Interviewer: What is the target, and what does it do?

Designer: It is PhoB, a phosphate regulon response regulator of the OmpR family, from the Patescibacteria group; the chain may be just one domain of it. Response regulators like this pass on signals received from a partner kinase.

Interviewer: Here are the chains, each numbered sequentially as shown, not by an antibody scheme.
Target: MTDTRFILVAEDDPVLKNLLGHTFAGKYQTLYASNGQEALDLFEANKPAAVLLDLMMPGVDGFAVIEGIRKRTDEYKGVPIIVVSNLGQQKDIDRAKTLGANEYLVKAEVSVEEIVAKIESVLQGTTPAV
Starting nanobody: QVQLVESGGGSVQPGESLRLSCQASGRVSSNFAMAWYRQAPGKQRELVARIIADGRANYGDSAWGRFTISRDNTRNTVYLQMTSLNVEDTAVYYCNGDEIIPTGTYRFNVYWGRGTQVTVSS

The two are predicted to dock like this:
Amino acid sequence: MTDTRFILVAEDDPVLKNLLGHTFAGKYQTLYASNGQEALDLFEANKPAAVLLDLMMPGVDGFAVIEGIRKRTDEYKGVPIIVVSNLGQQKDIDRAKTLGANEYLVKAEVSVEEIVAKIESVLQGTTPAV
Amino acid sequence: QVQLVESGGGSVQPGESLRLSCQASGRVSSNFAMAWYRQAPGKQRELVARIIADGRANYGDSAWGRFTISRDNTRNTVYLQMTSLNVEDTAVYYCNGDEIIPTGTYRFNVYWGRGTQVTVSS
């Protein structure tokens, strides 16, 4: 049986979504959100094991998604959140980490393979809730 | 190498309209996304609008309902039509582009223009 844990991907880039879907096919299930409100709805419905998040989503900004997850009162408040963004200013990085992001990856500074490796690392470090 | 060149900035009065354009020079991929960001003095740079290659557009909160992003893929040009401008819209507006290309590994290419000043004052 494959691992039934979900990876929530709140990102609208179709190439990145395709690469992630291919990479994780048969290992994990990926859920795709096209906006911040959909990300929060999918999080509530599916309790993913990790979140990959673009800060610049329509509707509900990515900072609000981080805050919404970290305000939970259950064990899912601690889910690993990896941010990916075009914004590389220290103020944006600091704000995301203060709100509770575990990692902040600037698109200009990383490869897609490095994003994949970060996701796999956090998944191997988590224990499914019972 | 891709270069982004903005134009159309200037000084206007509150309630007026302005149209920004940004042309990408050089070869871009079929998944090239383009965006407008802005930065007012002392503020963080913020997303105004983003348009992906298939034409779907997303807007930041400050732009919604007043600004329209569009693109001309034959000229690799993105536009921002701004209406009902107010003094809070005073900022440097930056063109942004990004794409994922396979150059050994899959990497993001991220481009920024030099910016164009928009000033709204009575």

Designer: The site on the target mixes chemistries. Loop residues E11, D12 and D13 are acidic; V15, L16, L19, V112 and I115 form a greasy surface; K107 adds a positive charge nearby. M56 to G59 and N86 lie in neighboring loops. Everything I say about structure or binding is a structure prediction model's plausible guess, and none of it has been measured.

Interviewer: The starting design is the first baseline. The opening trial is N58S/T105P. Binder N58, in CDR2, hydrogen-bonds target D12 and touches target P58; T105, in CDR3, touches target E113. Is the pair likely to strengthen binding?

Designer: Yes, that is the prediction, and both mutations join the baseline. S58 keeps only the P58 contact. P105 touches S111 and E113, with backbone hydrogen bonds to V112 and E113. Proline's stiffness may steady the loop, but nothing separates the two mutations.

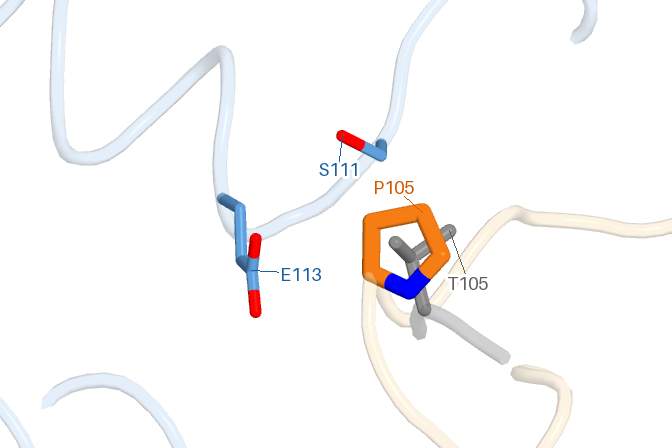
Binder T105P beside target S111 and E113, with the old side chain gray, the new one orange and target residues blue. Throughout, dashed lines are the polar contacts of just the one model drawn; the discussion ignores those that don't recur across predictions.

Interviewer: Next is V110I, in CDR3. Binder V110 touches K107 and A108 on the target. Which direction does the affinity move?

Designer: Downward, by prediction, so the baseline stays. I110 keeps both contacts and adds N86, while I100 loses its touch on V112. The contacts don't clearly explain the drop; the extra bulk may fit poorly.

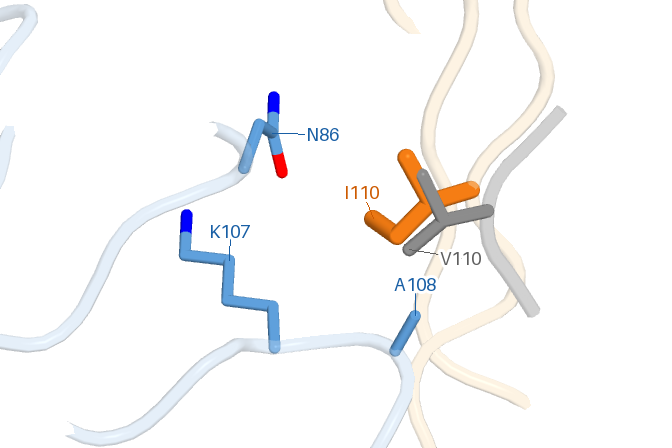
Binder V110I near target N86, K107 and A108.

Interviewer: Then D98E/F108L, both in CDR3. D98 hydrogen-bonds target N86 but sits near D13, a like charge. F108 fills a greasy patch of L16, V110, V112 and I115, beside K107. Weaker or stronger?

Designer: Much weaker, the model suggests, and the baseline is unchanged. It finds no reliable placement for the variant, so there are no new contacts to read. Leucine is smaller than phenylalanine and lacks its ring, which may leave the patch underfilled, though D98E could share the blame.

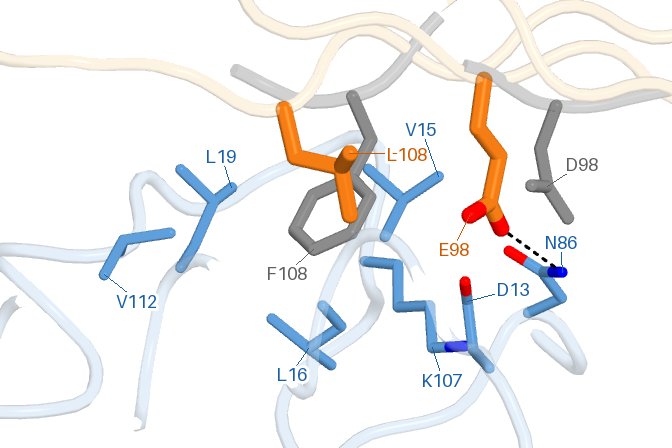
Binder D98E and F108L, with target D13, V15, L16, L19, N86, K107 and V112.

Interviewer: Now R50G/S58E, in CDR2. R50 forms a salt bridge with target D13, and S58 touches target P58. If we swap in this variant, does the binder hold on any differently?

Designer: Yes, it is predicted to lose hold badly, and the baseline stands. Again no dependable pose emerges. The pair removes a positive charge and adds a negative one near acidic residues, a likely source of repulsion, but the shares can't be divided.

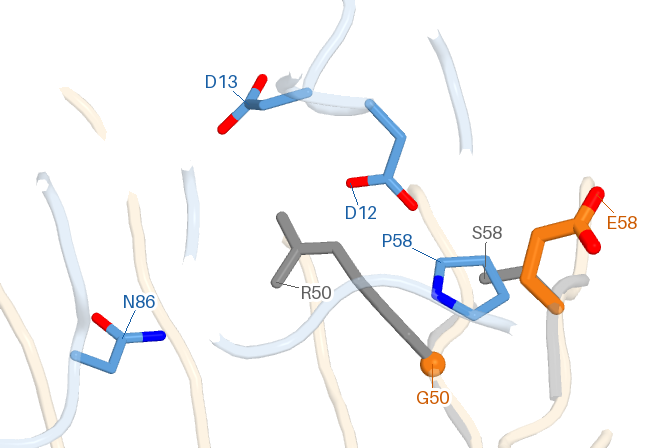
Binder R50G and S58E laid onto the earlier design's pose, near target D12, D13, P58 and N86.

Interviewer: I100M/P105L returns to CDR3. I100 touches target V15, L16, L19 and V112; P105 touches S111 and E113 and has backbone hydrogen bonds with V112 and E113. How does it look for binding?

Designer: Poor: binding is expected to deteriorate sharply, so the baseline holds. The model can't place this variant with confidence either. Both replacements are still greasy, so the contacts don't explain so large a loss.

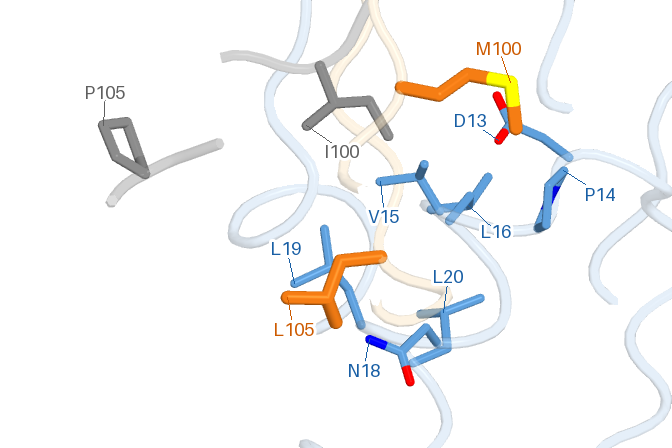
Binder I100M and P105L laid onto the earlier design's pose, near target P14, V15, L16 and L19.

Interviewer: D98E comes back, this time as D98E/Y106W. D98 still hydrogen-bonds N86 near D13. Y106 touches target L19 and V112 and shares a backbone hydrogen bond with V112. Does the pair weaken binding?

Designer: No, it is predicted to strengthen it, and both mutations enter the baseline. E98 keeps the N86 bond and gains a salt bridge with K107, perhaps because glutamate is longer. W106 keeps Y106's contacts, and its backbone adds a hydrogen bond to E113. Credit stays shared.

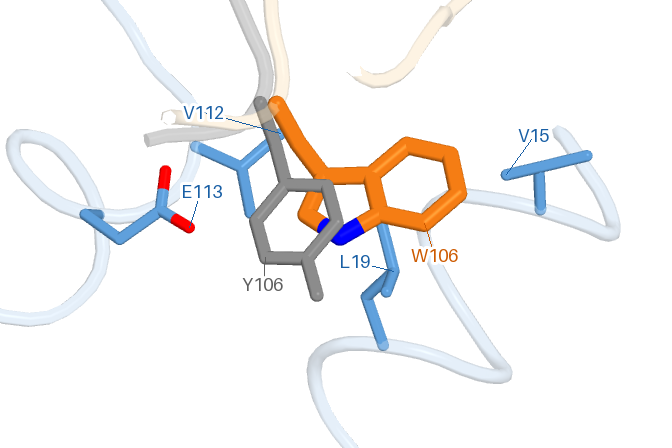
Binder Y106W near target V15, L19, V112 and E113.

Interviewer: I52R is a single mutation in CDR2, where I52 touches target P14. Is it likely to strengthen binding?

Designer: Yes, the model favors it, and R52 joins the baseline. It forms salt bridges with E11, D12 and D13. A positive charge facing three acids is the probable reason.

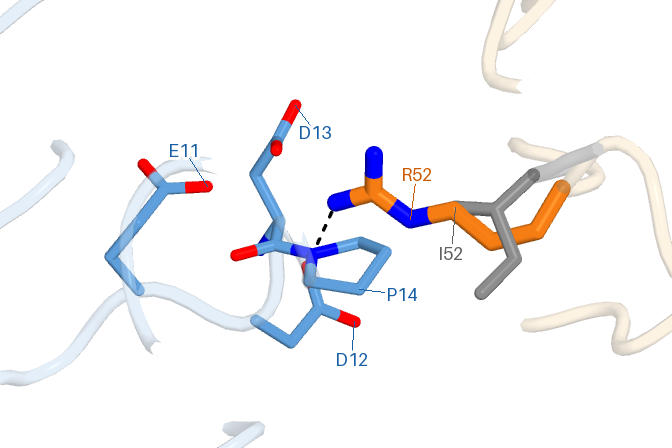
Binder I52R facing target E11, D12, D13 and P14.

Interviewer: V110I gets a second look on this new baseline, where V110 touches only N86. Which way does affinity go now?

Designer: Nowhere, as far as the model can tell, so valine stays. I110 touches N86, K107 and A108, yet the added contact brings no predicted gain.

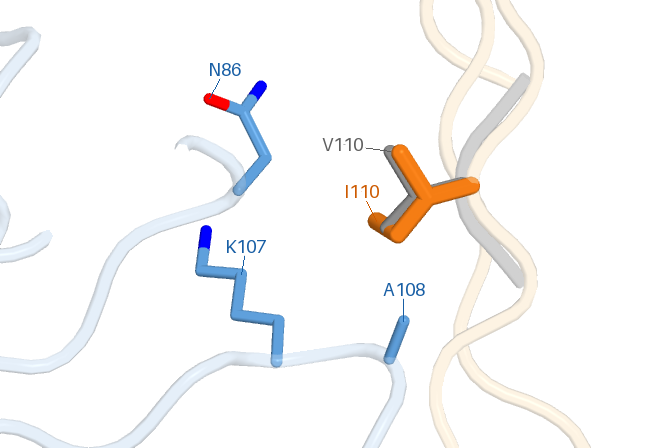
Binder V110I on the later baseline, near target N86, K107 and A108.

Interviewer: D54S, also in CDR2, changes a residue with no steady contact to the target. Weaker or stronger?

Designer: Neither, by prediction, and the baseline keeps D54. S54 makes no steady contact either, which fits a position that sits away from the interface.

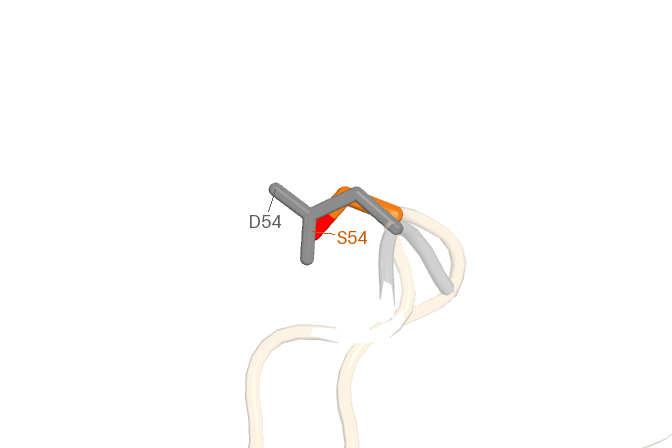
Binder D54S, with no target residue close enough to be drawn.

Interviewer: What about E98S? E98 has its salt bridge with K107 and its hydrogen bond to N86, with D13 close by. Does the binder hold on any differently?

Designer: Yes, it is predicted to lose some hold, so E98 stays. S98 makes only slight contact with N86. Short, uncharged serine can't replace the charge pairing with K107, the likeliest cause.

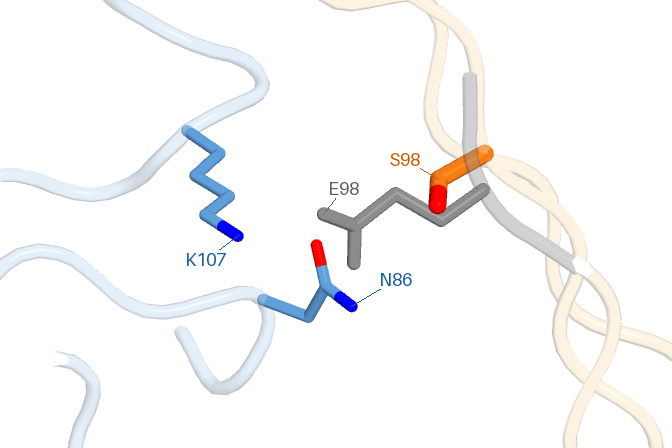
Binder E98S near target N86 and K107.

Interviewer: N31V/R107S joins CDR1 to CDR3. N31 touches target V15, and R107 touches target S111. How does that look?

Designer: Poor, with a large predicted loss, and the baseline remains. Neither V31 nor S107 keeps a steady contact, and R52 loses its salt bridge with D13. Serine's shorter reach may matter at 107, but the pair can't be untangled.

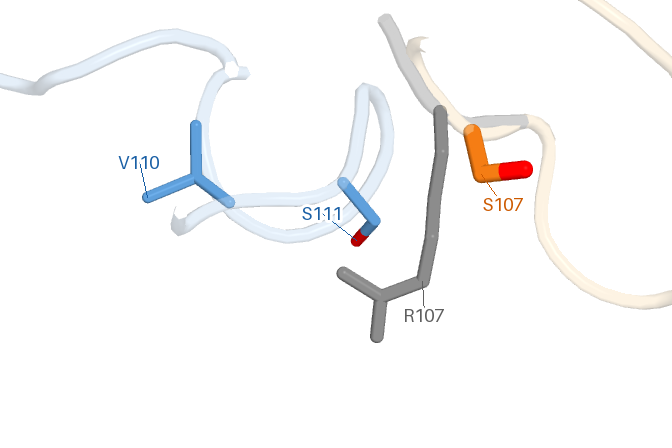
Binder R107S near target V110 and S111.

Interviewer: E98Y tests the same glutamate again, with its K107 salt bridge and N86 hydrogen bond. Does it weaken binding?

Designer: Yes, severely, according to the model, and E98 is kept. Y98 hydrogen-bonds D13 instead, but the links to K107 and N86 are gone. As with serine, the missing negative charge is a reasonable suspect.

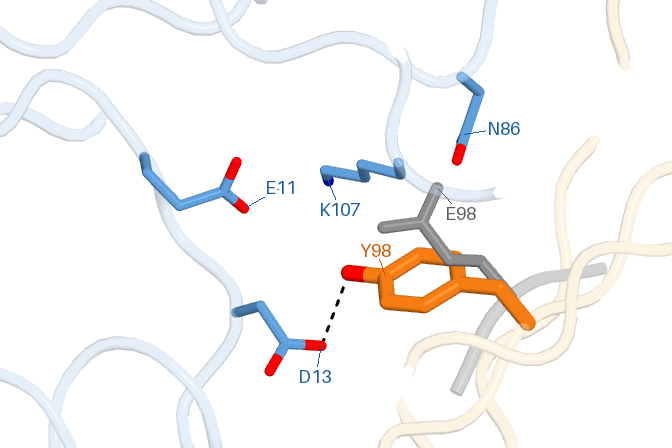
Binder E98Y near target E11, D13, N86 and K107.

Interviewer: R52D/F108L reverses the charge at 52, where R52 bridges E11, D12 and D13, and trims F108, which touches L16, K107, V112 and I115. Is it likely to strengthen binding?

Designer: No, it probably weakens it greatly, and the baseline stands. No trustworthy pose comes out. Aspartate facing three acids should repel, though F108L may contribute too.

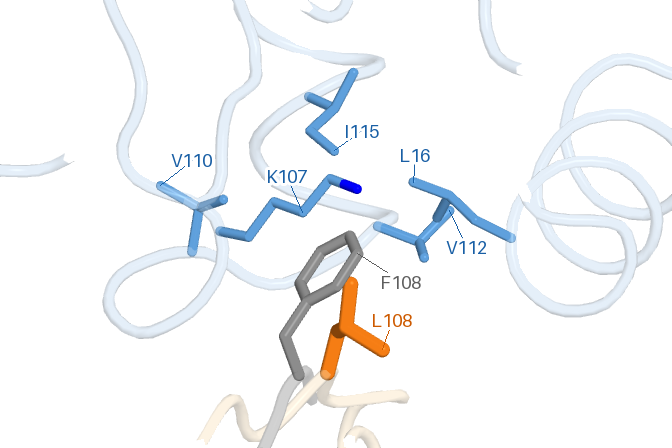
Binder F108L near target L16, K107, V110, V112 and I115.

Interviewer: R52K keeps the positive charge facing those three acids. Which direction does affinity move?

Designer: Downward, the model predicts, so arginine stays. K52 keeps a salt bridge only with D12. Lysine's smaller charged group may serve fewer acids at once.

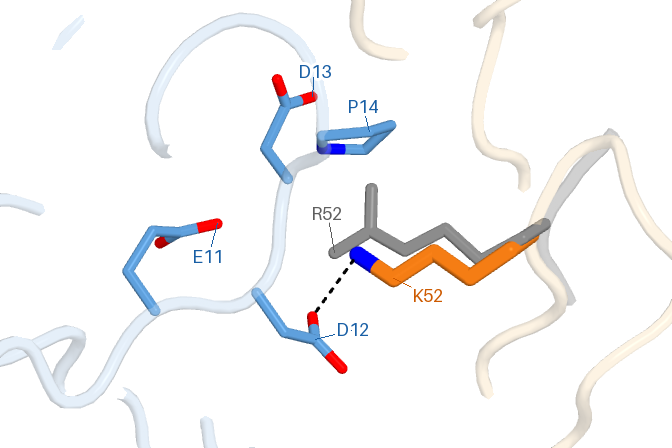
Binder R52K near target E11, D12, D13 and P14.

Interviewer: And W106K? W106 touches target V15, L19 and V112, with backbone hydrogen bonds to V112 and E113. Weaker or stronger?

Designer: Much weaker, by prediction, and W106 stays. K106 gains a salt bridge with E113 but loses V15. Swapping a broad aromatic ring for a charged chain on a greasy surface probably costs more than the salt bridge returns.

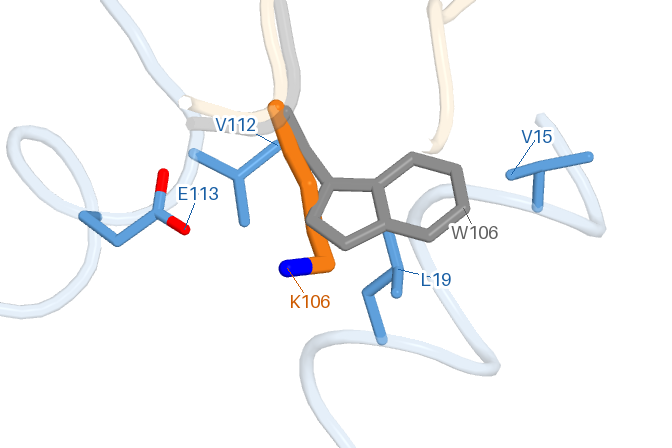
Binder W106K near target V15, L19, V112 and E113.

Interviewer: That was the last trial. Which design leads?

Designer: The baseline carrying N58S, T105P, D98E, Y106W and I52R, predicted to bind far better than the start.
Final nanobody: QVQLVESGGGSVQPGESLRLSCQASGRVSSNFAMAWYRQAPGKQRELVARIRADGRASYGDSAWGRFTISRDNTRNTVYLQMTSLNVEDTAVYYCNGEEIIPTGPWRFNVYWGRGTQVTVSS

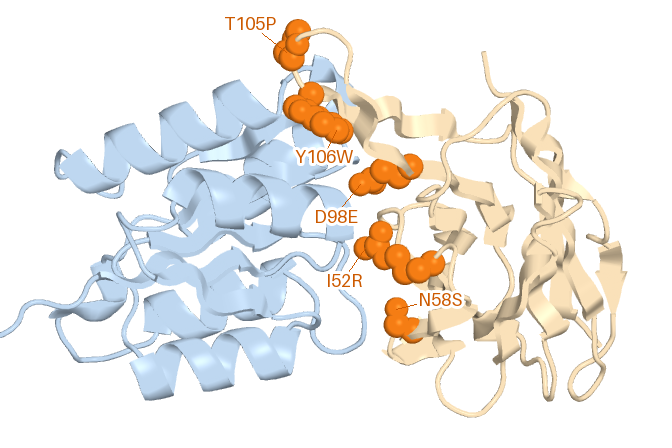
The whole final complex, target pale blue and binder pale orange, with side chains that differ from the start as orange spheres.

Interviewer: So what does this target want from a binder?

Designer: The predictions favor arginine at binder position 52, facing E11, D12 and D13; isoleucine and lysine both do worse there. At 98 they favor glutamate, paired with K107, over serine or tyrosine; its edge over aspartate was never isolated. At 106 they favor a large aromatic over lysine, with tryptophan's gain over tyrosine seen only alongside D98E.

F108 looks worth keeping on the greasy patch, though leucine was tried only in company. The same caution covers R50, N31, R107, I100 and P105. Valine suffices at 110, and 54 appears tolerant.

What to avoid is negative charge aimed at the acidic loop without a positive partner such as K107, and a charged chain in place of the aromatic at 106. Added contacts alone are no guarantee of better predicted binding, as V110I shows.